# Mutating an antibody Fv against a bacterial Rieske domain-containing protein

The target is a bacterial Rieske domain-containing protein: MAGFVPVLTTPELGPGEMREVHAHGRDLLLVNVGQTYYALDARCPDDGTNLAREGRLTGTVLLCPRDDSAFEVRTGERLAPAGRPPLGRYAIRVEENTIAVGPRLS

The starting Fv, numbered sequentially along each chain: VH: QVQLQQSGADLVRPGASVKLSCTASGFTGKYLYLHWVKQRPEQGLEWIGRIEVGSGETKYAPKFQDKATLTADTSSNTAYLQLSSLTSEDTAVYYCGRLGVRSSWGQGTTLTVSS VL: DIVMTQSQKLMSTSVGDRVSITCKASQIIGIYLAWYQQKPGQSPKPLIYLAYIRETGVPDRFTGSGSGTDFTLTINNVQSDDLADYFCLQSYSDPWTFGAGTKLELK

Every structure here is predicted, and every verdict on binding is computed from those structures rather than measured.

## VH G100Q and VL Y52F

Is this pair predicted to enhance affinity, reduce it or leave it alone? To enhance it, so the candidate becomes the parent sequence.

In CDR-H3, VH G100 has no steady contact, whereas glutamine hydrogen-bonds to the backbone of target L79. In CDR-L2, VL F52 lacks tyrosine's hydroxyl and loses its bonds to the target T58 and T60 backbones, but rests against T58 and V61. The new bond may outweigh those losses, though neither mutation is tested alone.

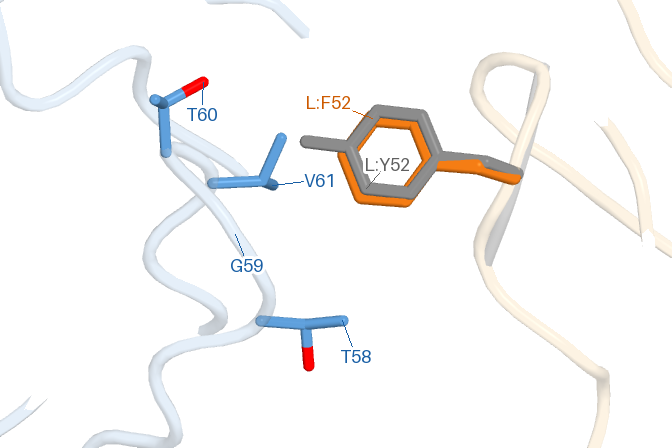
VL Y52F beside target T58 to V61, with the old side chain gray, the new one orange and target residues blue. Here and below, any dashes link polar atoms that lie close in one sampled model; the discussion ignores those that don't recur across predictions.

## VH T28P/R102V and VL I31L

Does predicted binding survive these mutations intact? No, it weakens greatly, and the parent sequence stays.

VH R102 hydrogen-bonds to the backbones of target C64 and D67, which a valine side chain cannot do. Proline may also constrain CDR-H1 near target R66, while VL I31L reshapes a contact with target L79. These are inferences, since the candidate cannot be placed reliably.

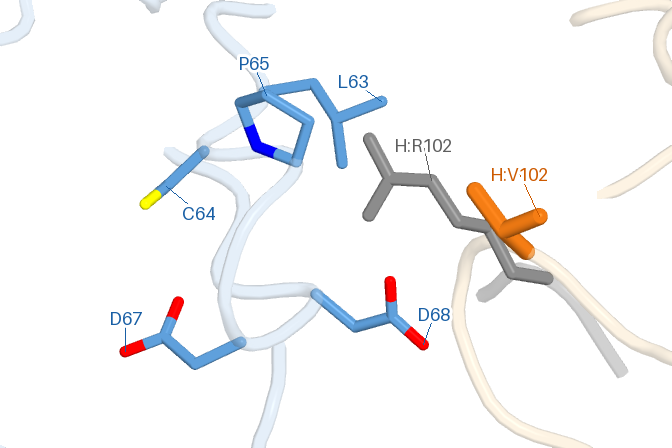
VH R102V near target C64, D67 and D68.

## VH Y31R/Y33V/V101A

Do these mutations compromise recognition of the target? Yes, severely, according to the prediction.

In the parent sequence, VH Y31 lies against target D46 and R84 and hydrogen-bonds to the latter. VH Y33 covers target P81, and VH V101 meets target D68 and A80. No convincing complex emerges, plausibly because two rings disappear, alanine fills less space and a positive charge arrives beside target R84.

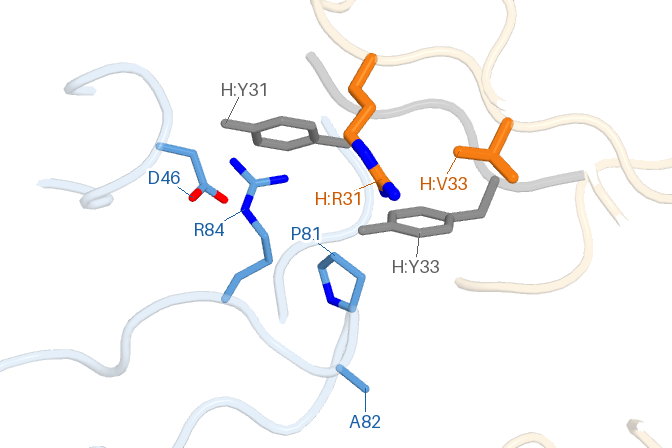
VH Y31R/Y33V near target D46, P81 and R84.

## VH Q100I/V101Y

How should we classify this pair's effect on predicted affinity? As strongly reducing, with no dependable binding geometry.

Isoleucine cannot reproduce the side-chain hydrogen bond from VH Q100 to target L79. Tyrosine may also be too bulky where VH V101 fits against target D68 and A80.

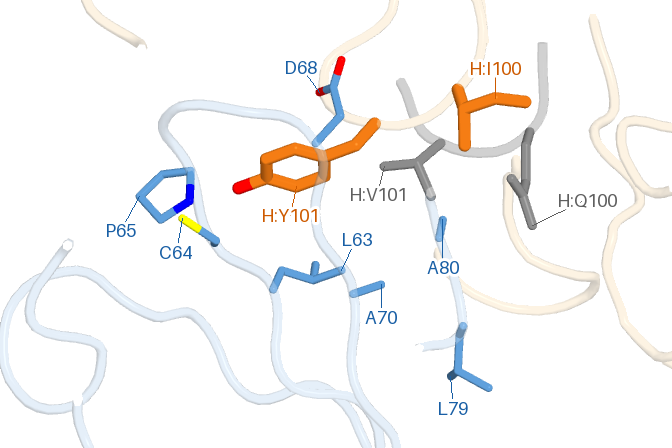
VH Q100I/V101Y near target D68, L79 and A80.

## VH Y31G and VL L50I/F52I

Does modelled binding withstand these changes? No, it falls sharply, and the Fv's placement becomes uncertain.

Glycine removes the VH Y31 ring from target D46 and R84. The isoleucines stay hydrophobic but alter the shapes that VL L50 presents to target L79 and VL F52 to target T58 and V61. Lost aromatic surface is one possible cause.

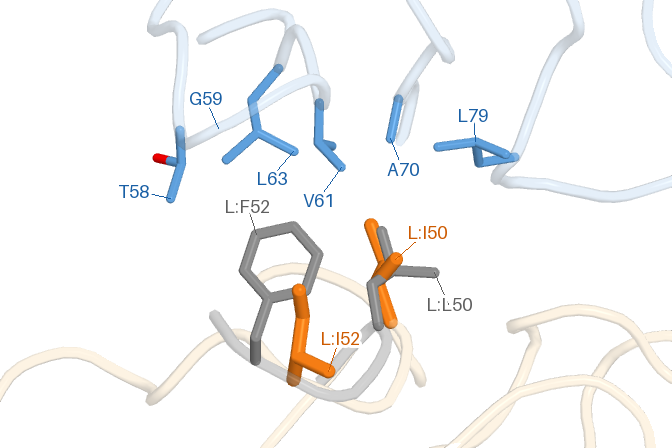
VL L50I/F52I near target T58, V61 and L79.

## VH Y31I/V101H

Is recognition expected to suffer from this pair? Yes, badly.

Isoleucine cannot keep the hydrogen bond from VH Y31 to target R84, and histidine puts a larger, polar ring where VH V101 meets target D68 and A80. Without a trustworthy structure or separate trials, either could be responsible.

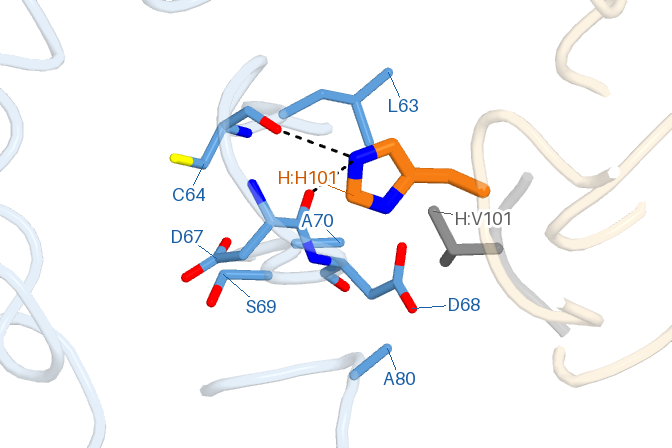
VH V101H near target L63, D68 and A80.

## VH R98Y/V101K

Is this candidate affinity-enhancing, affinity-reducing or neutral? Affinity-reducing in the prediction, by a wide margin.

Tyrosine removes the charge that lets VH R98 form a salt bridge with target D68. Lysine at VH 101 might seem a substitute, but no reliable complex results. Perhaps the charge helps only from a suitable position, and is costly where valine normally packs.

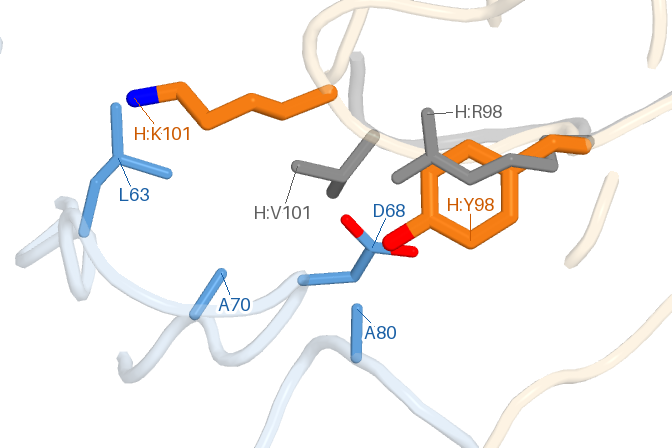
VH R98Y/V101K laid onto the parent sequence's pose, near target D68 and A80.

## VL I31V/L50R/I53P

Does binding come through these mutations intact? No, it is predicted to be far weaker, with no well-defined docking.

VL I31 and L50 both touch target L79, while VL I53 covers target T58, V61 and L63. Arginine probably suits this largely hydrophobic patch poorly, valine offers less surface, and proline may distort CDR-L2.

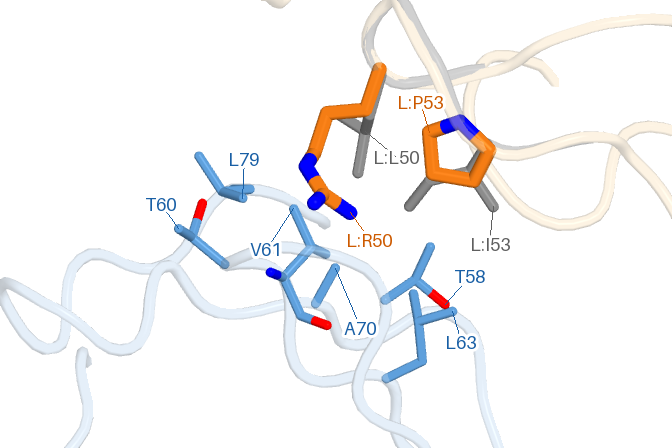
VL L50R/I53P laid onto the parent sequence's pose, near target V61, L63 and L79.

## VH R98E and VL Y32A/L50F

Does this combination impair predicted recognition? Yes, greatly.

VH R98E turns the salt-bridge partner of target D68 into a like charge. VL Y32A removes a hydrogen bond to target E77 and a ring against target L79, where the larger VL F50 may crowd. All are plausible costs, but the modelled complex is too uncertain to confirm them.

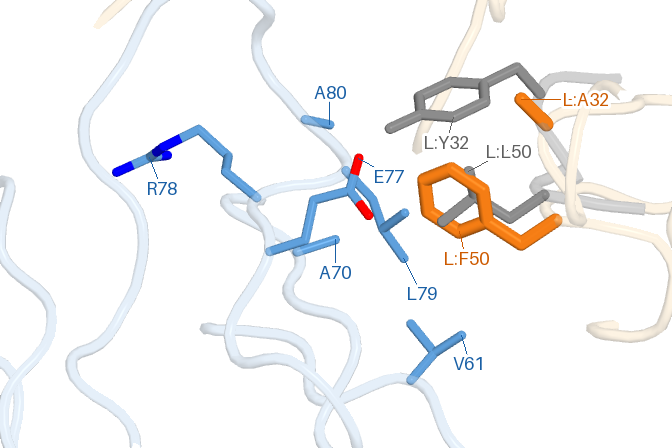
VL Y32A/L50F near target V61, E77 and L79.

## VH F27I and VL Y49E/L50I

Which way does computed affinity move with these mutations, if at all? Down, so the parent sequence stays.

VH F27 and the framework residue VL Y49 only graze target D68 and L63 respectively, and their replacements make no lasting contact. VL I50 keeps target L79 and adds V61, while VH Q100 gains a bond to the target A82 backbone. These contacts do not explain the decline, though glutamate near a hydrophobic patch may be unfavorable.

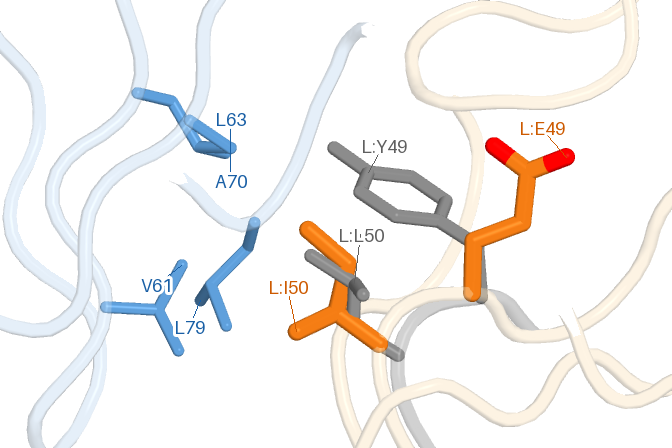
VL Y49E/L50I near target V61, L63 and L79.

## VH G29Y/Q100W and VL F52K

Is predicted binding preserved through these changes? No, it drops steeply, leaving no credible arrangement of the complex.

Large rings replace VH G29, which brushes target R66 and D67, and VH Q100, which bonds to target L79. Lysine brings charge to where VL F52 meets target T58 and V61. Crowding and lost packing could both contribute.

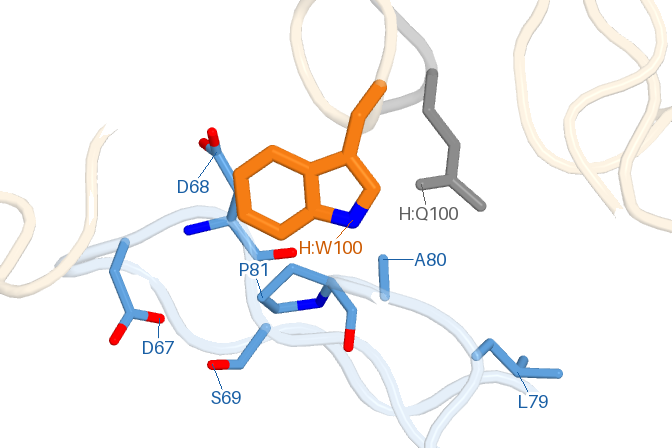
VH Q100W laid onto the parent sequence's pose, near target D68, L79 and P81.

## VH Y33R and VL Y49E

Does this pair compromise recognition? Yes, modelled recognition worsens.

VH R33 still touches target P81 but sits close to the like charge of target R84, while VL E49 only skims target L63. VH E52 gains a salt bridge to target R84, and CDR-H1 gains contacts with target R66 and D67. However, the bridge to target D68 and hydrogen bonds to target D46 and L79 disappear, suggesting an unfavorable rearrangement.

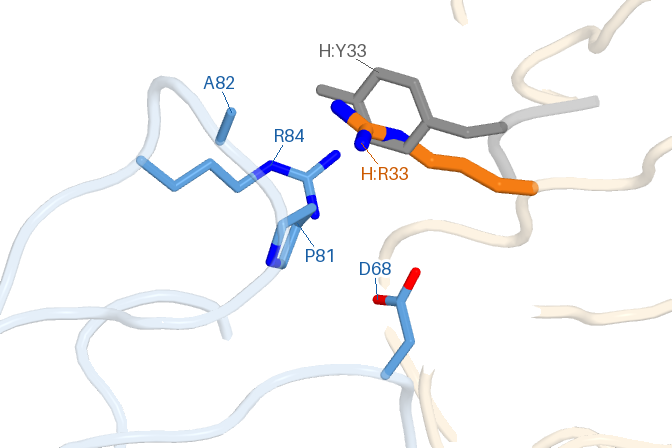
VH Y33R near target P81 and R84.

## VH R102K and VL Y32R/F52Y

Is this set affinity-enhancing, affinity-reducing or neutral? It is predicted to be affinity-enhancing, and all three mutations enter the parent sequence.

In CDR-L1, VL R32 replaces tyrosine's hydrogen bond to target E77 with a salt bridge, bonds to the target R78 backbone and still lies against L79. VL Y52 recovers its bonds to the target T58 and T60 backbones. VH K102 keeps arginine's bonds to target C64 and D67. The added polar contacts plausibly explain the gain, though no mutation is isolated.

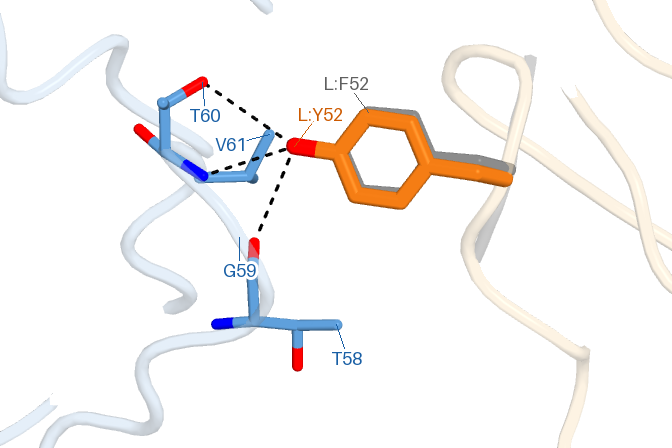
VL F52Y beside target T58, G59, T60 and V61.

## VH R98K and VL Y92H/D94A

Does predicted binding survive this set intact? Yes, and it improves, making this candidate the parent sequence.

VH K98 retains the salt bridge to target D68. Neither VL position, both in CDR-L3, makes steady target contact before or after. Elsewhere, VL L50 gains target V61, VL Y49 loosens from target L63, and VH K102 loses its backbone bonds. The contacts offer no clear reason for the improvement.

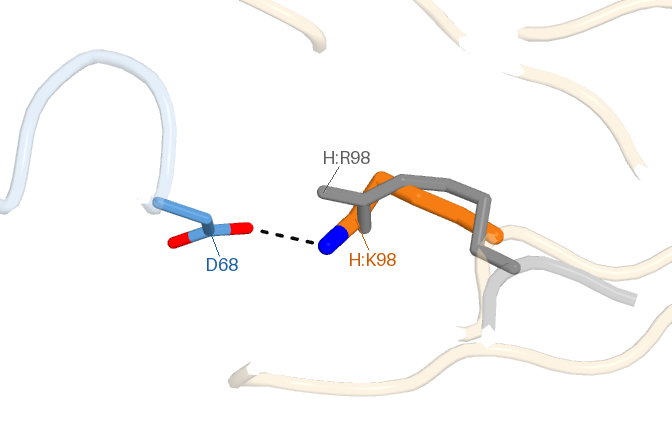
VH R98K beside target D68.

## VH F27H/Q100D and VL Y49W

Do these mutations harm predicted recognition? Yes, and the parent sequence is retained.

VL W49 rests on target L63 and A70, where tyrosine only grazes L63. However, VH H27 loses a marginal contact with target D67, and VL R32 loses a bond to the target L79 backbone. VH D100 touches target P81 as glutamine now does, but its charge may be unwelcome on a surface carrying target D67 and D68.

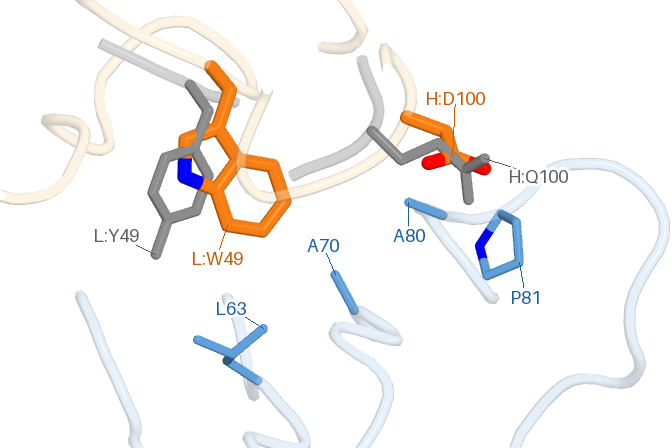
VH Q100D and VL Y49W near target L63, A70 and P81.

## VH K98R/Q100G and VL R32V

Do these changes raise, lower or preserve computed affinity? They lower it greatly and are not kept.

VL V32 merely brushes target L79, giving up the salt bridge to E77 and the backbone bonds to R78 and L79. VH G100 loses target P81, and VH R98 now scarcely reaches target D68. Arginine forms that bridge in earlier candidates, so its contribution probably depends on its neighbors.

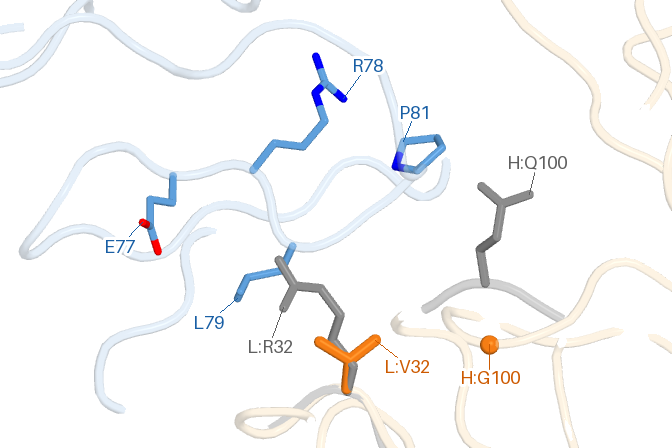
VL R32V and VH Q100G near target E77, R78, L79 and P81.

## What does this target want from a binder?

The best candidate carries VH R98K/G100Q/R102K and VL Y32R/Y92H/D94A, with VL Y52 restored, and is predicted to bind far better than the start, through a confidently modelled interface: VH: QVQLQQSGADLVRPGASVKLSCTASGFTGKYLYLHWVKQRPEQGLEWIGRIEVGSGETKYAPKFQDKATLTADTSSNTAYLQLSSLTSEDTAVYYCGKLQVKSSWGQGTTLTVSS VL: DIVMTQSQKLMSTSVGDRVSITCKASQIIGIRLAWYQQKPGQSPKPLIYLAYIRETGVPDRFTGSGSGTDFTLTINNVQSDDLADYFCLQSHSAPWTFGAGTKLELK

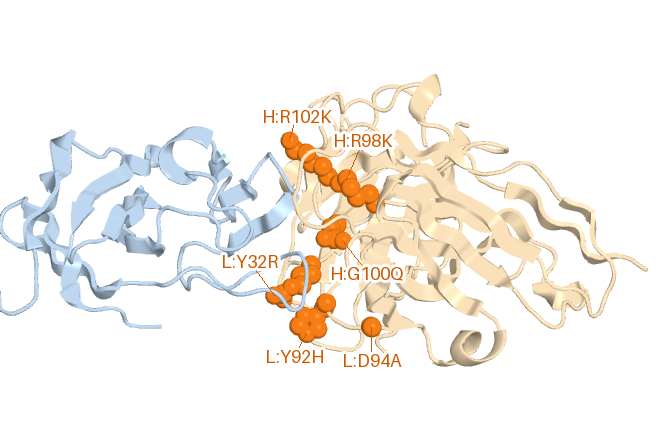
The final complex, with the target pale blue, the binder pale orange and side chains that differ from the start as orange spheres.

The predictions favor positive partners for two target acids: VH K98 for D68 and VL R32 for E77. They favor hydrophobic side chains at VL I31, L50 and I53 over the patch around target V61 and L79, with the VL Y52 hydroxyl reaching the target T58 and T60 backbones.

In CDR-H1, they favor aromatic rings, VH Y31 against target D46 and R84 and VH Y33 against target P81, while VH T28, G29 and K30 bond to the target backbone. In CDR-H3, they favor neutral, polar VH Q100 beside target P81, compact VH V101 against target L63 and D68, and VH K102 alongside D68.

They disfavor candidates that remove those rings or salt bridges, resize VH V101, add charge around the hydrophobic patch, or put proline into contacting loops. Because every candidate combines mutations, these are lessons about combinations, and each residue's share remains an inference.